# Editing a minibinder against a 2'-5' RNA ligase family protein

An arginine, long and positively charged, stands out from a largely hydrophobic helical patch on this target, a 2'-5' RNA ligase family protein from Pseudomonadota. All structures and binding effects described here come from computation, not laboratory measurement.

Target: MRAEYSIWLLPAAAQESTLATTVNRLAGELGGTVFAPHLTIQGDLALPLEELTAFTAALAGRVGVQRWPVTAVENSAPFFRCLYLRFSVTPGFELLQSAVRAVSKTNEGLSPFPHLSLAYGDAGPHHIQARAELAGEWIGREIVFDRLAISRSSKNLAIADWQNLALYPLQH

Starting binder, 80 residues: MPLSEMTPEQLRAKLEEIVEGDESPTEAAVDLAFVAFALVEQRHANGELDDEEYEAALDEMVDEAHELAERAREERRRRQ

Structure prediction before any mutation:
Amino acid sequence: MRAEYSIWLLPAAAQESTLATTVNRLAGELGGTVFAPHLTIQGDLALPLEELTAFTAALAGRVGVQRWPVTAVENSAPFFRCLYLRFSVTPGFELLQSAVRAVSKTNEGLSPFPHLSLAYGDAGPHHIQARAELAGEWIGREIVFDRLAISRSSKNLAIADWQNLALYPLQH
Amino acid sequence: MPLSEMTPEQLRAKLEEIVEGDESPTEAAVDLAFVAFALVEQRHANGELDDEEYEAALDEMVDEAHELAERAREERRRRQ
Repeated sequence: MRAEYSIWLLPAAAQESTLATTVNRLAGELGGTVFAPHLTIQGDLALPLEELTAFTAALAGRVGVQRWPVTAVENSAPFFRCLYLRFSVTPGFELLQSAVRAVSKTNEGLSPFPHLSLAYGDAGPHHIQARAELAGEWIGREIVFDRLAISRSSKNLAIADWQNLALYPLQH
Repeated sequence: MPLSEMTPEQLRAKLEEIVEGDESPTEAAVDLAFVAFALVEQRHANGELDDEEYEAALDEMVDEAHELAERAREERRRRQ
């Protein structure tokens, strides 16, 4: 079965709105696509949706809201990590990733570090300029991640077809 | 009692309780991952593991939690 899902952390509603506006603006300025703001725990999951649903609900019931300061704004070569906010590897990130990996039984699709993308594509001079402006805006700001999501999203789907299938509030 | 306040002996006993308990395989895998993580965190915080040993211990605990969850899933299927 090739049902391809991701488990994401989502920013709280007010910040999600601000981040979505930024993603939209950068797509227009840099020639990229619009996507929902998220932080990937593990993507490209090949598990049945029913199993992921039960697991993600159980996980969300046991994990508190994550509050992480942005430590950097970076460019990199991979298409899906072109321009992004970076966070430290926190105990919360490690726990979430370890738990999802325990069920997925694979390192495929594990996020290499906690990050929230603002633009996809091939980095160029305009992406470097955008990085400098975003660094002034975001570094040191705390992003509140208050939900886990099961997303239908993968490198095999058009980004326009990505959608969150289920959302699970984290604990206070 | 919060996991962060348990001794290593209490945490290991907790692992056995989860394996032998009534939780679904999925819930057990989550709880096993949490307890295993607490054990590795304590050893790292206490200076028993350096950073490289810490990363290796996390990988080992993830694989063990996976194996335990698979065993529990198999046992429940046989009973049904």

Binder helix 2 lies across target A54, F55, L59, R62 and L95, and binder E23 and D31 form salt bridges with the arginine, R62. Helix 3 runs along target E94, S98, R101, A102 and K105. Each trial edits the parent sequence, meaning the best design so far, and is compared with it.

## Trial 1: F37→G

The model estimates that F37→G diminishes binding. In helix 2, the F37 ring rests against target P91, E94 and L95, while the glycine variant has no reliable bound pose. Glycine probably costs both that packing and some helix stability. The edit is dropped.

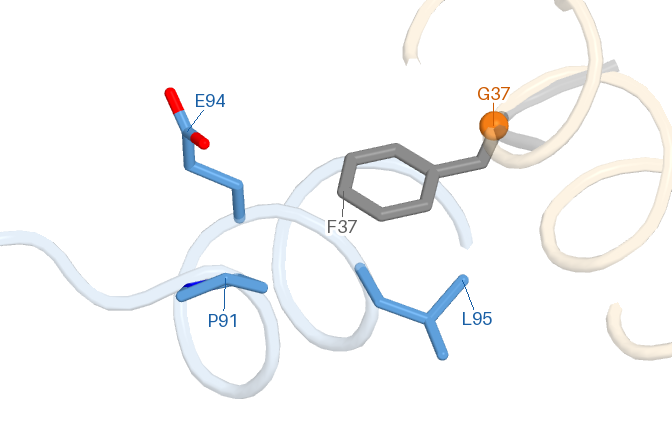
F37→G overlaid on the parent's pose near target P91, E94 and L95, with the old side chain gray, the new one orange and target residues blue. Here and below, any dashes link polar atoms that lie close in one sampled model; the text goes by what most predictions agree on, which may be fewer bonds.

## Trial 2: V30→I/F34→R/R73→K

V30→I/F34→R/R73→K has a predicted cost for complex formation. In the parent, V30 meets target F55, L59 and R62, F34 covers target L59, R62, V63 and L95, and R73 has no stable contact. The variant cannot be placed with confidence and is discarded. A positive charge in a hydrophobic spot beside target R62 is a plausible cause, though no edit is isolated.

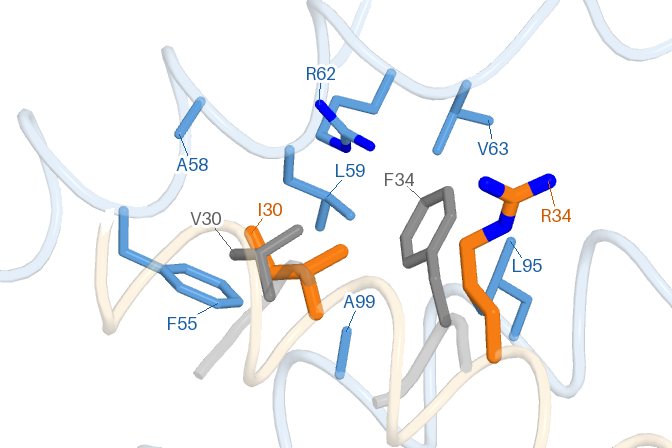
V30→I/F34→R among target F55, L59, R62, V63 and L95.

## Trial 3: F34→L

For F34→L, the computed effect on binding is strongly favorable. Leucine keeps target R62 and L95 but gives up L59 and V63. Binder F37 also leaves target P91, and binder V62 leaves S98. Lost contacts do not explain a gain, but a smaller hydrophobic side chain may let helix 2 sit more comfortably. L34 enters the parent sequence.

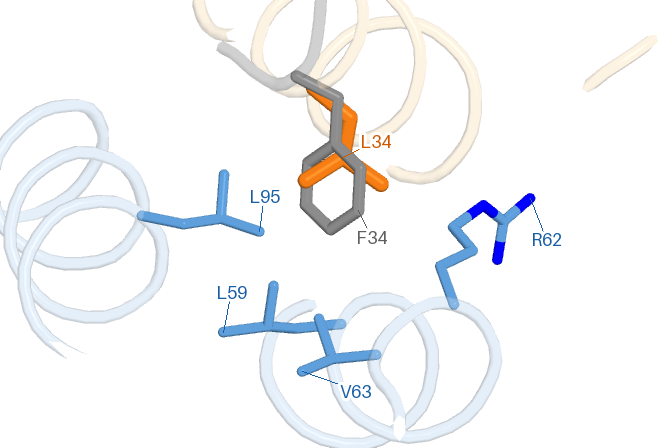
F34→L beside target L59, R62, V63 and L95.

## Trial 4: V30→Y

For the V30→Y variant, predicted affinity declines sharply. Binder V30 nestles among target F55, A58, L59 and R62, and with tyrosine no dependable pose emerges. The ring is probably too large for this hollow, so valine stays.

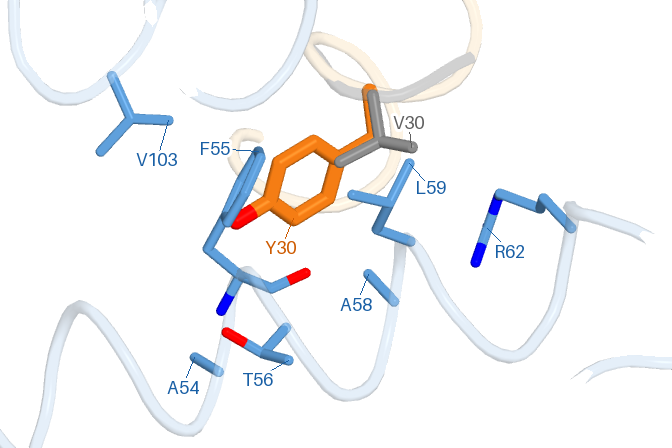
V30→Y overlaid on the parent's pose near target F55, A58, L59 and R62.

## Trial 5: L34→T

L34→T in the binder is expected to weaken binding greatly. Leucine lies against target R62 and L95, whereas the threonine variant's placement is uncertain. Short and polar, threonine likely fills this hydrophobic space poorly, and it is not kept.

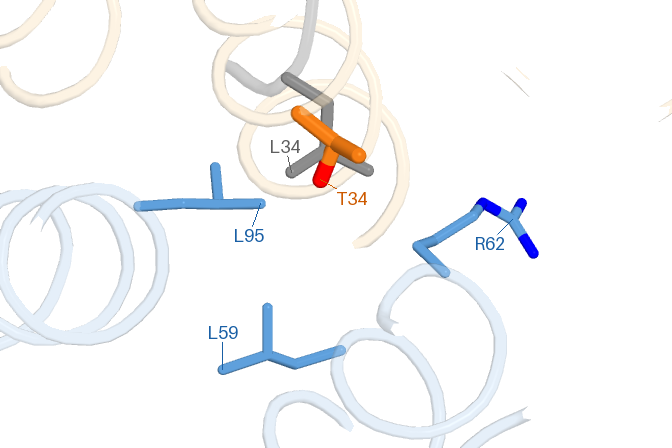
L34→T near target L59, R62 and L95.

## Trial 6: V30→I/Y54→R/L58→W

With V30→I/Y54→R/L58→W, modelled affinity is far down. In the parent, V30 fills its hollow, while on helix 3 Y54 packs and hydrogen-bonds with target E94 and L58 grazes target S98. The variant yields no trustworthy pose and is dropped. Added bulk may be responsible, but the edits cannot be separated.

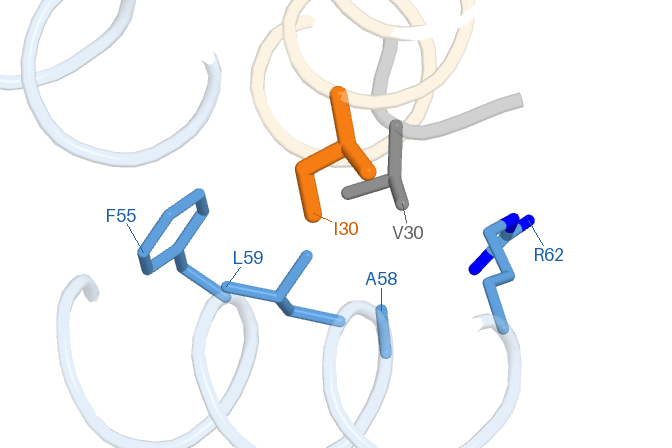
V30→I among target F55, A58, L59 and R62.

## Trial 7: P2→K

The model estimates that P2→K leaves binding about the same. Neither residue makes a lasting target contact from this loop at the binder's N-terminus. The parent sequence keeps proline.

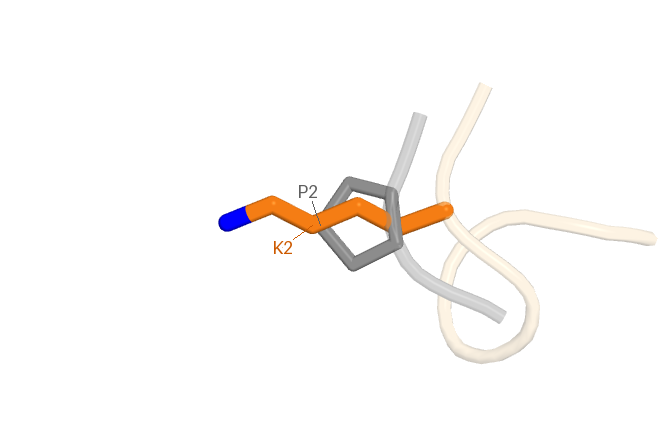
P2→K, with no target residue close enough to draw.

## Trial 8: V62→T

V62→T brings a predicted gain in complex formation. On binder helix 3, valine touches target A102, and threonine reaches R101 as well. Its similar shape and added hydroxyl may suit this partly polar surface, although no hydrogen bond appears. T62 is carried forward.

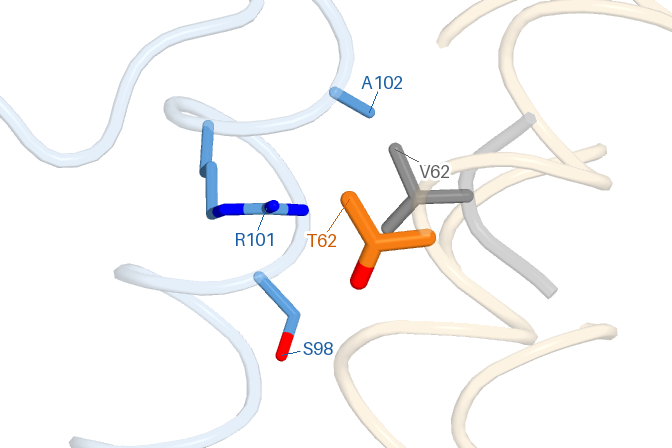
Binder V62→T facing target S98, R101 and A102.

## Trial 9: H66→F

For H66→F, the computed call on binding is strongly unfavorable. Histidine on helix 3 leans on target K105, while phenylalanine moves to F55, A102 and V103. Binder L58 gains target E94, but binder A33 loses A99 and binder T62 loses R101. The ring may win its new contacts by displacing the helices, and H66 is retained.

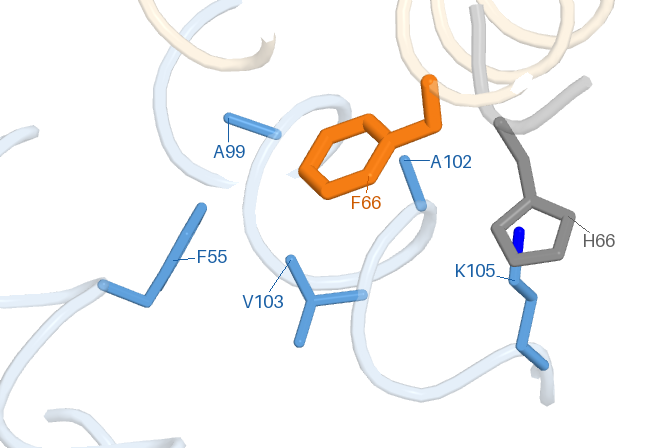
H66→F near target F55, A102, V103 and K105.

## Trial 10: T26→A

For the T26→A variant, predicted affinity improves. Threonine, early in helix 2, touches target A54 and F55. Alanine keeps only A54, and binder A29 now meets F55. A smaller, helix-favoring residue may allow a closer approach. A26 joins the parent sequence.

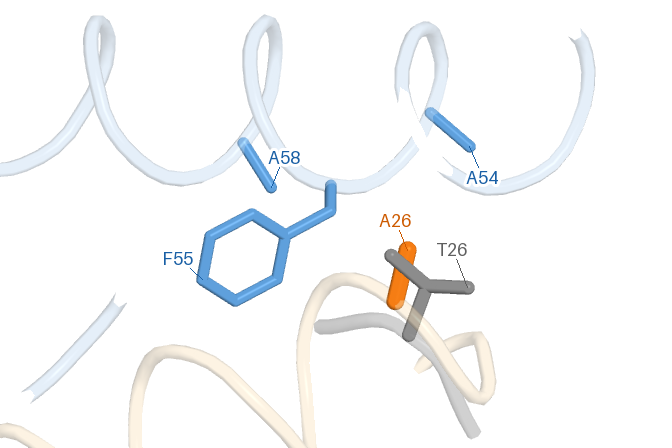
T26→A beside target A54, F55 and A58.

## Trial 11: P2→K

P2→K, made on the updated binder, is expected to leave binding much as it is. Position 2 still has no regular target partner. The contact between binder A29 and target F55 disappears, suggesting that it is marginal. The edit is not adopted.

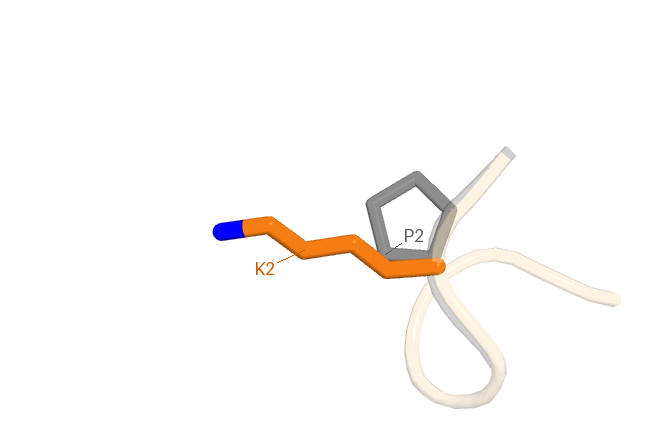
P2→K on the updated parent, with no target residue near enough to show.

## Trial 12: E23→Q

With E23→Q, modelled affinity falls steeply. The loop glutamate forms a salt bridge with target R62, which glutamine only brushes. Binder A29 also loses target F55, and H66 loses a hydrogen bond to the target's A102 backbone. Because glutamine is similar in size but neutral, the charge is probably what matters. E23 stays.

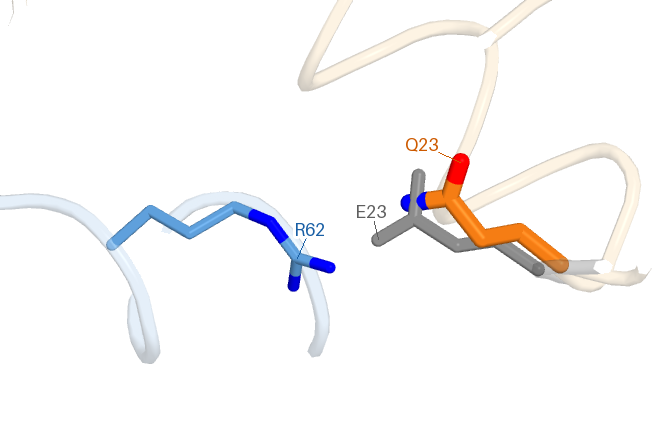
E23→Q next to target R62.

## Trial 13: A29→S

The model estimates that A29→S diminishes binding. Alanine on helix 2 touches target F55 and serine does not, and the salt bridge from binder D63 to target K105 also goes. Since trial 11 loses the F55 contact harmlessly, serine's polarity or weaker helix preference may matter more. The edit is dropped.

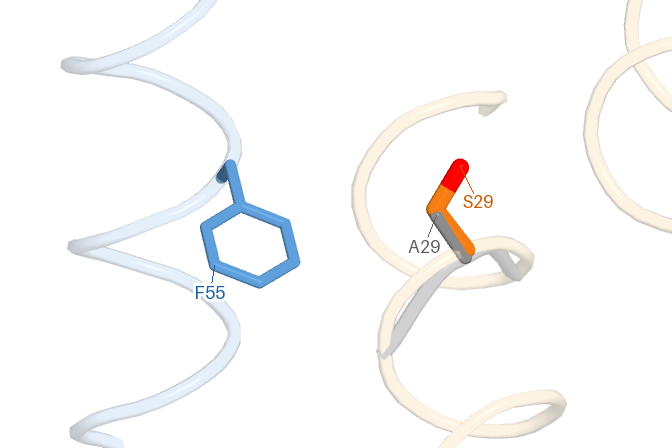
A29→S beside target F55.

## Trial 14: D59→S

D59→S carries a large predicted loss in complex formation. The helix 3 aspartate only skims target R101, and serine has no lasting contact. Binder A29 loses target F55, binder T62 loses R101, and binder D63 loses its salt bridge with K105. The negative charge may help hold helix 3 against this basic stretch, and D59 remains.

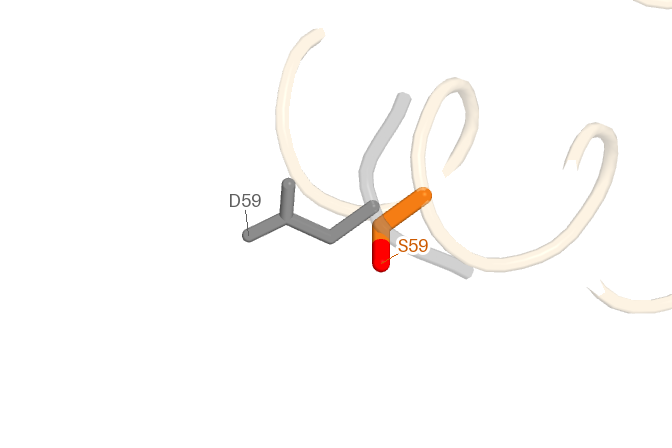
Binder D59→S, with no target residue within drawing distance.

## Trial 15: L34→I/T62→V/H66→A

For L34→I/T62→V/H66→A, the computed call on binding is favorable. Isoleucine keeps leucine's contacts with target R62 and L95. The restored binder V62 adds target S98 to R101 and A102. A66 still touches target A102, but lacks histidine's backbone hydrogen bond and K105 contact.

Binder D59 gains a salt bridge with target R101, and binder E41 moves away from the like-charged target E94. However, binder R73 nears target K105, also a like charge, binder A29 leaves F55, and binder Y54 loses its hydrogen bond to E94. Helix 3 may be settling differently, but no single edit can take the credit. All three are carried forward.

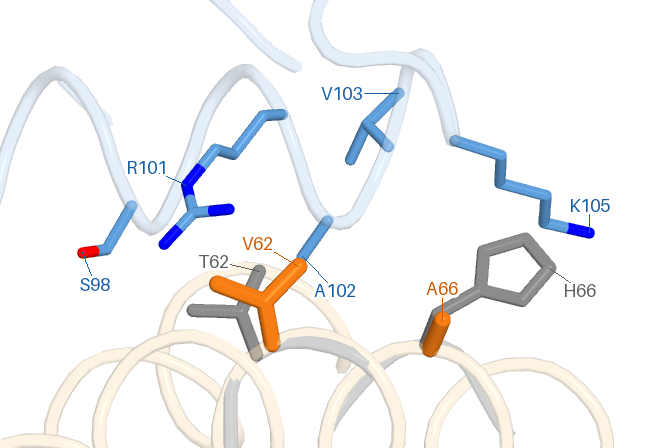
Binder T62→V/H66→A along target S98, R101, A102 and K105.

## Trial 16: M61→Y

For the M61→Y variant, predicted affinity declines sharply. Methionine on helix 3 grazes target S98, and tyrosine finds no stable partner. Binder D59 loses its salt bridge with target R101, while binder E41 again approaches target E94 and binder Y54 regains its hydrogen bond there. The bulky ring may shift the helix. The edit is discarded.

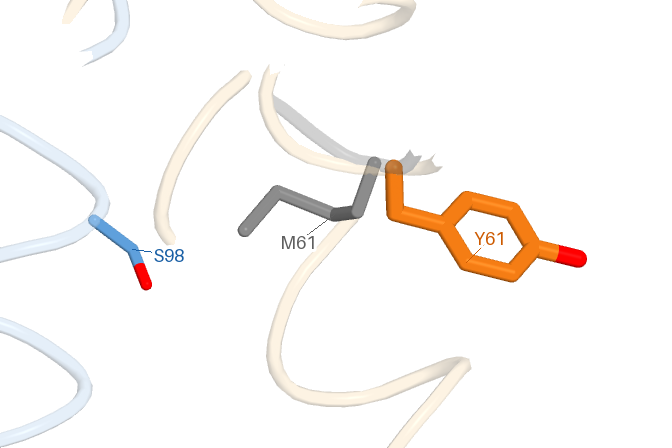
M61→Y near target S98.

## Trial 17: E27→D/A66→K/R73→Q

E27→D/A66→K/R73→Q in the binder is expected to weaken binding greatly. In the parent, E27 lies against target R62, A66 touches A102, and R73 sits near K105. The variant has no reliable pose and is not kept. Shortening E27 or placing lysine near target K105 could outweigh any repulsion relieved at position 73, but none is tested alone.

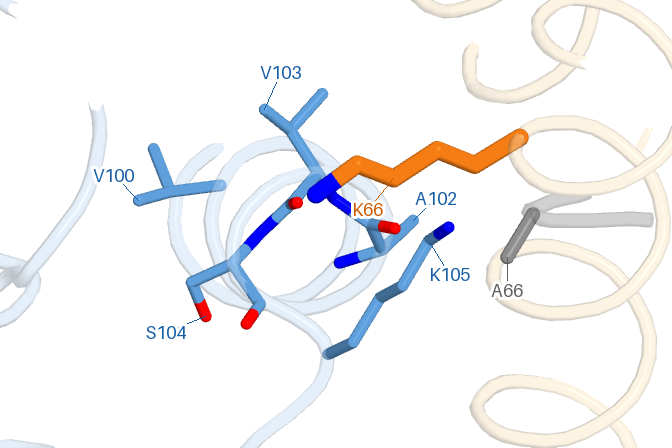
A66→K overlaid on the parent's pose near target A102, V103 and K105.

## Trial 18: F37→Y

With F37→Y, modelled affinity is down. Tyrosine keeps the packing against target E94 and L95 and adds a hydrogen bond to E94. Binder Y54 also bonds to E94 and binder R73 moves away from target K105, but binder E41 comes close to E94. That repulsion, or the cost of stripping water from the hydroxyl, may outweigh the gains. F37 stays.

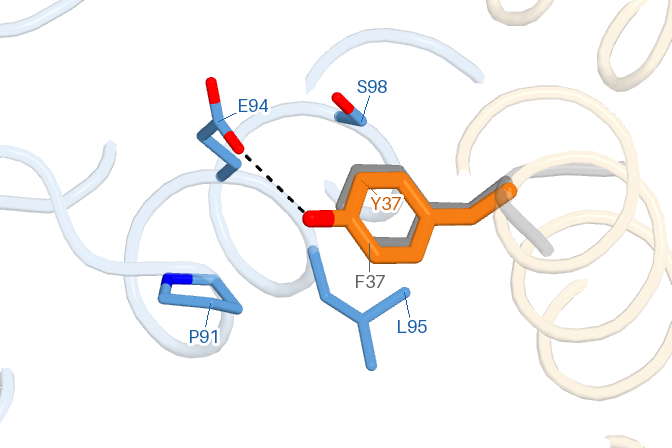
F37→Y beside target P91, E94, L95 and S98.

## What the target wants from a binder

The best design comes from trial 15 and differs from the start by T26→A/F34→I/H66→A. It is predicted to bind far better than the starting binder, with a confidently modelled interface.

Final binder: MPLSEMTPEQLRAKLEEIVEGDESPAEAAVDLAIVAFALVEQRHANGELDDEEYEAALDEMVDEAAELAERAREERRRRQ

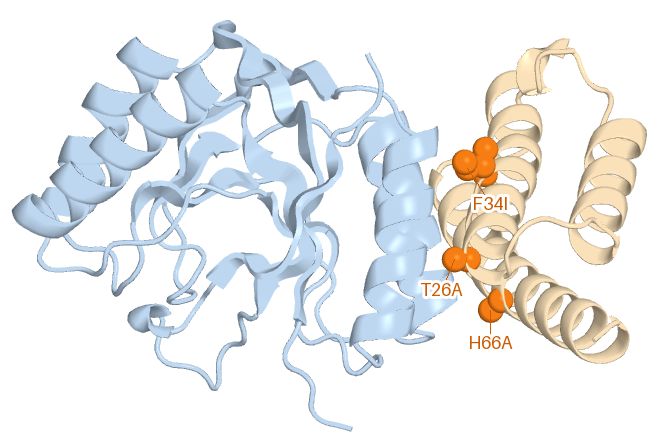
The final complex, with the target pale blue, the binder pale orange and the side chains changed from the start as orange spheres.

The predictions favor acidic residues facing the target's arginines. Binder E23 and D31 pair with target R62, E27 lies against it, and binder D59 pairs with R101. Removing the charge at binder position 23 or 59 is very costly in the model.

Along helix 2, they favor hydrophobic side chains of the right size: alanine at 26 and 29, valine at 30 against target F55 and L59, leucine or isoleucine at 34 against target R62 and L95, and phenylalanine at 37. On helix 3, compact residues suit the surface around target A102, with threonine or valine at binder position 62 and, in the final combination, alanine at 66.

The predictions disfavor tyrosine at binder positions 30, 37 and 61, phenylalanine at 66, glycine at 37, and small polar residues at 29 and 34. An added contact or hydrogen bond does not by itself make a better design, and several predicted gains come with smaller side chains.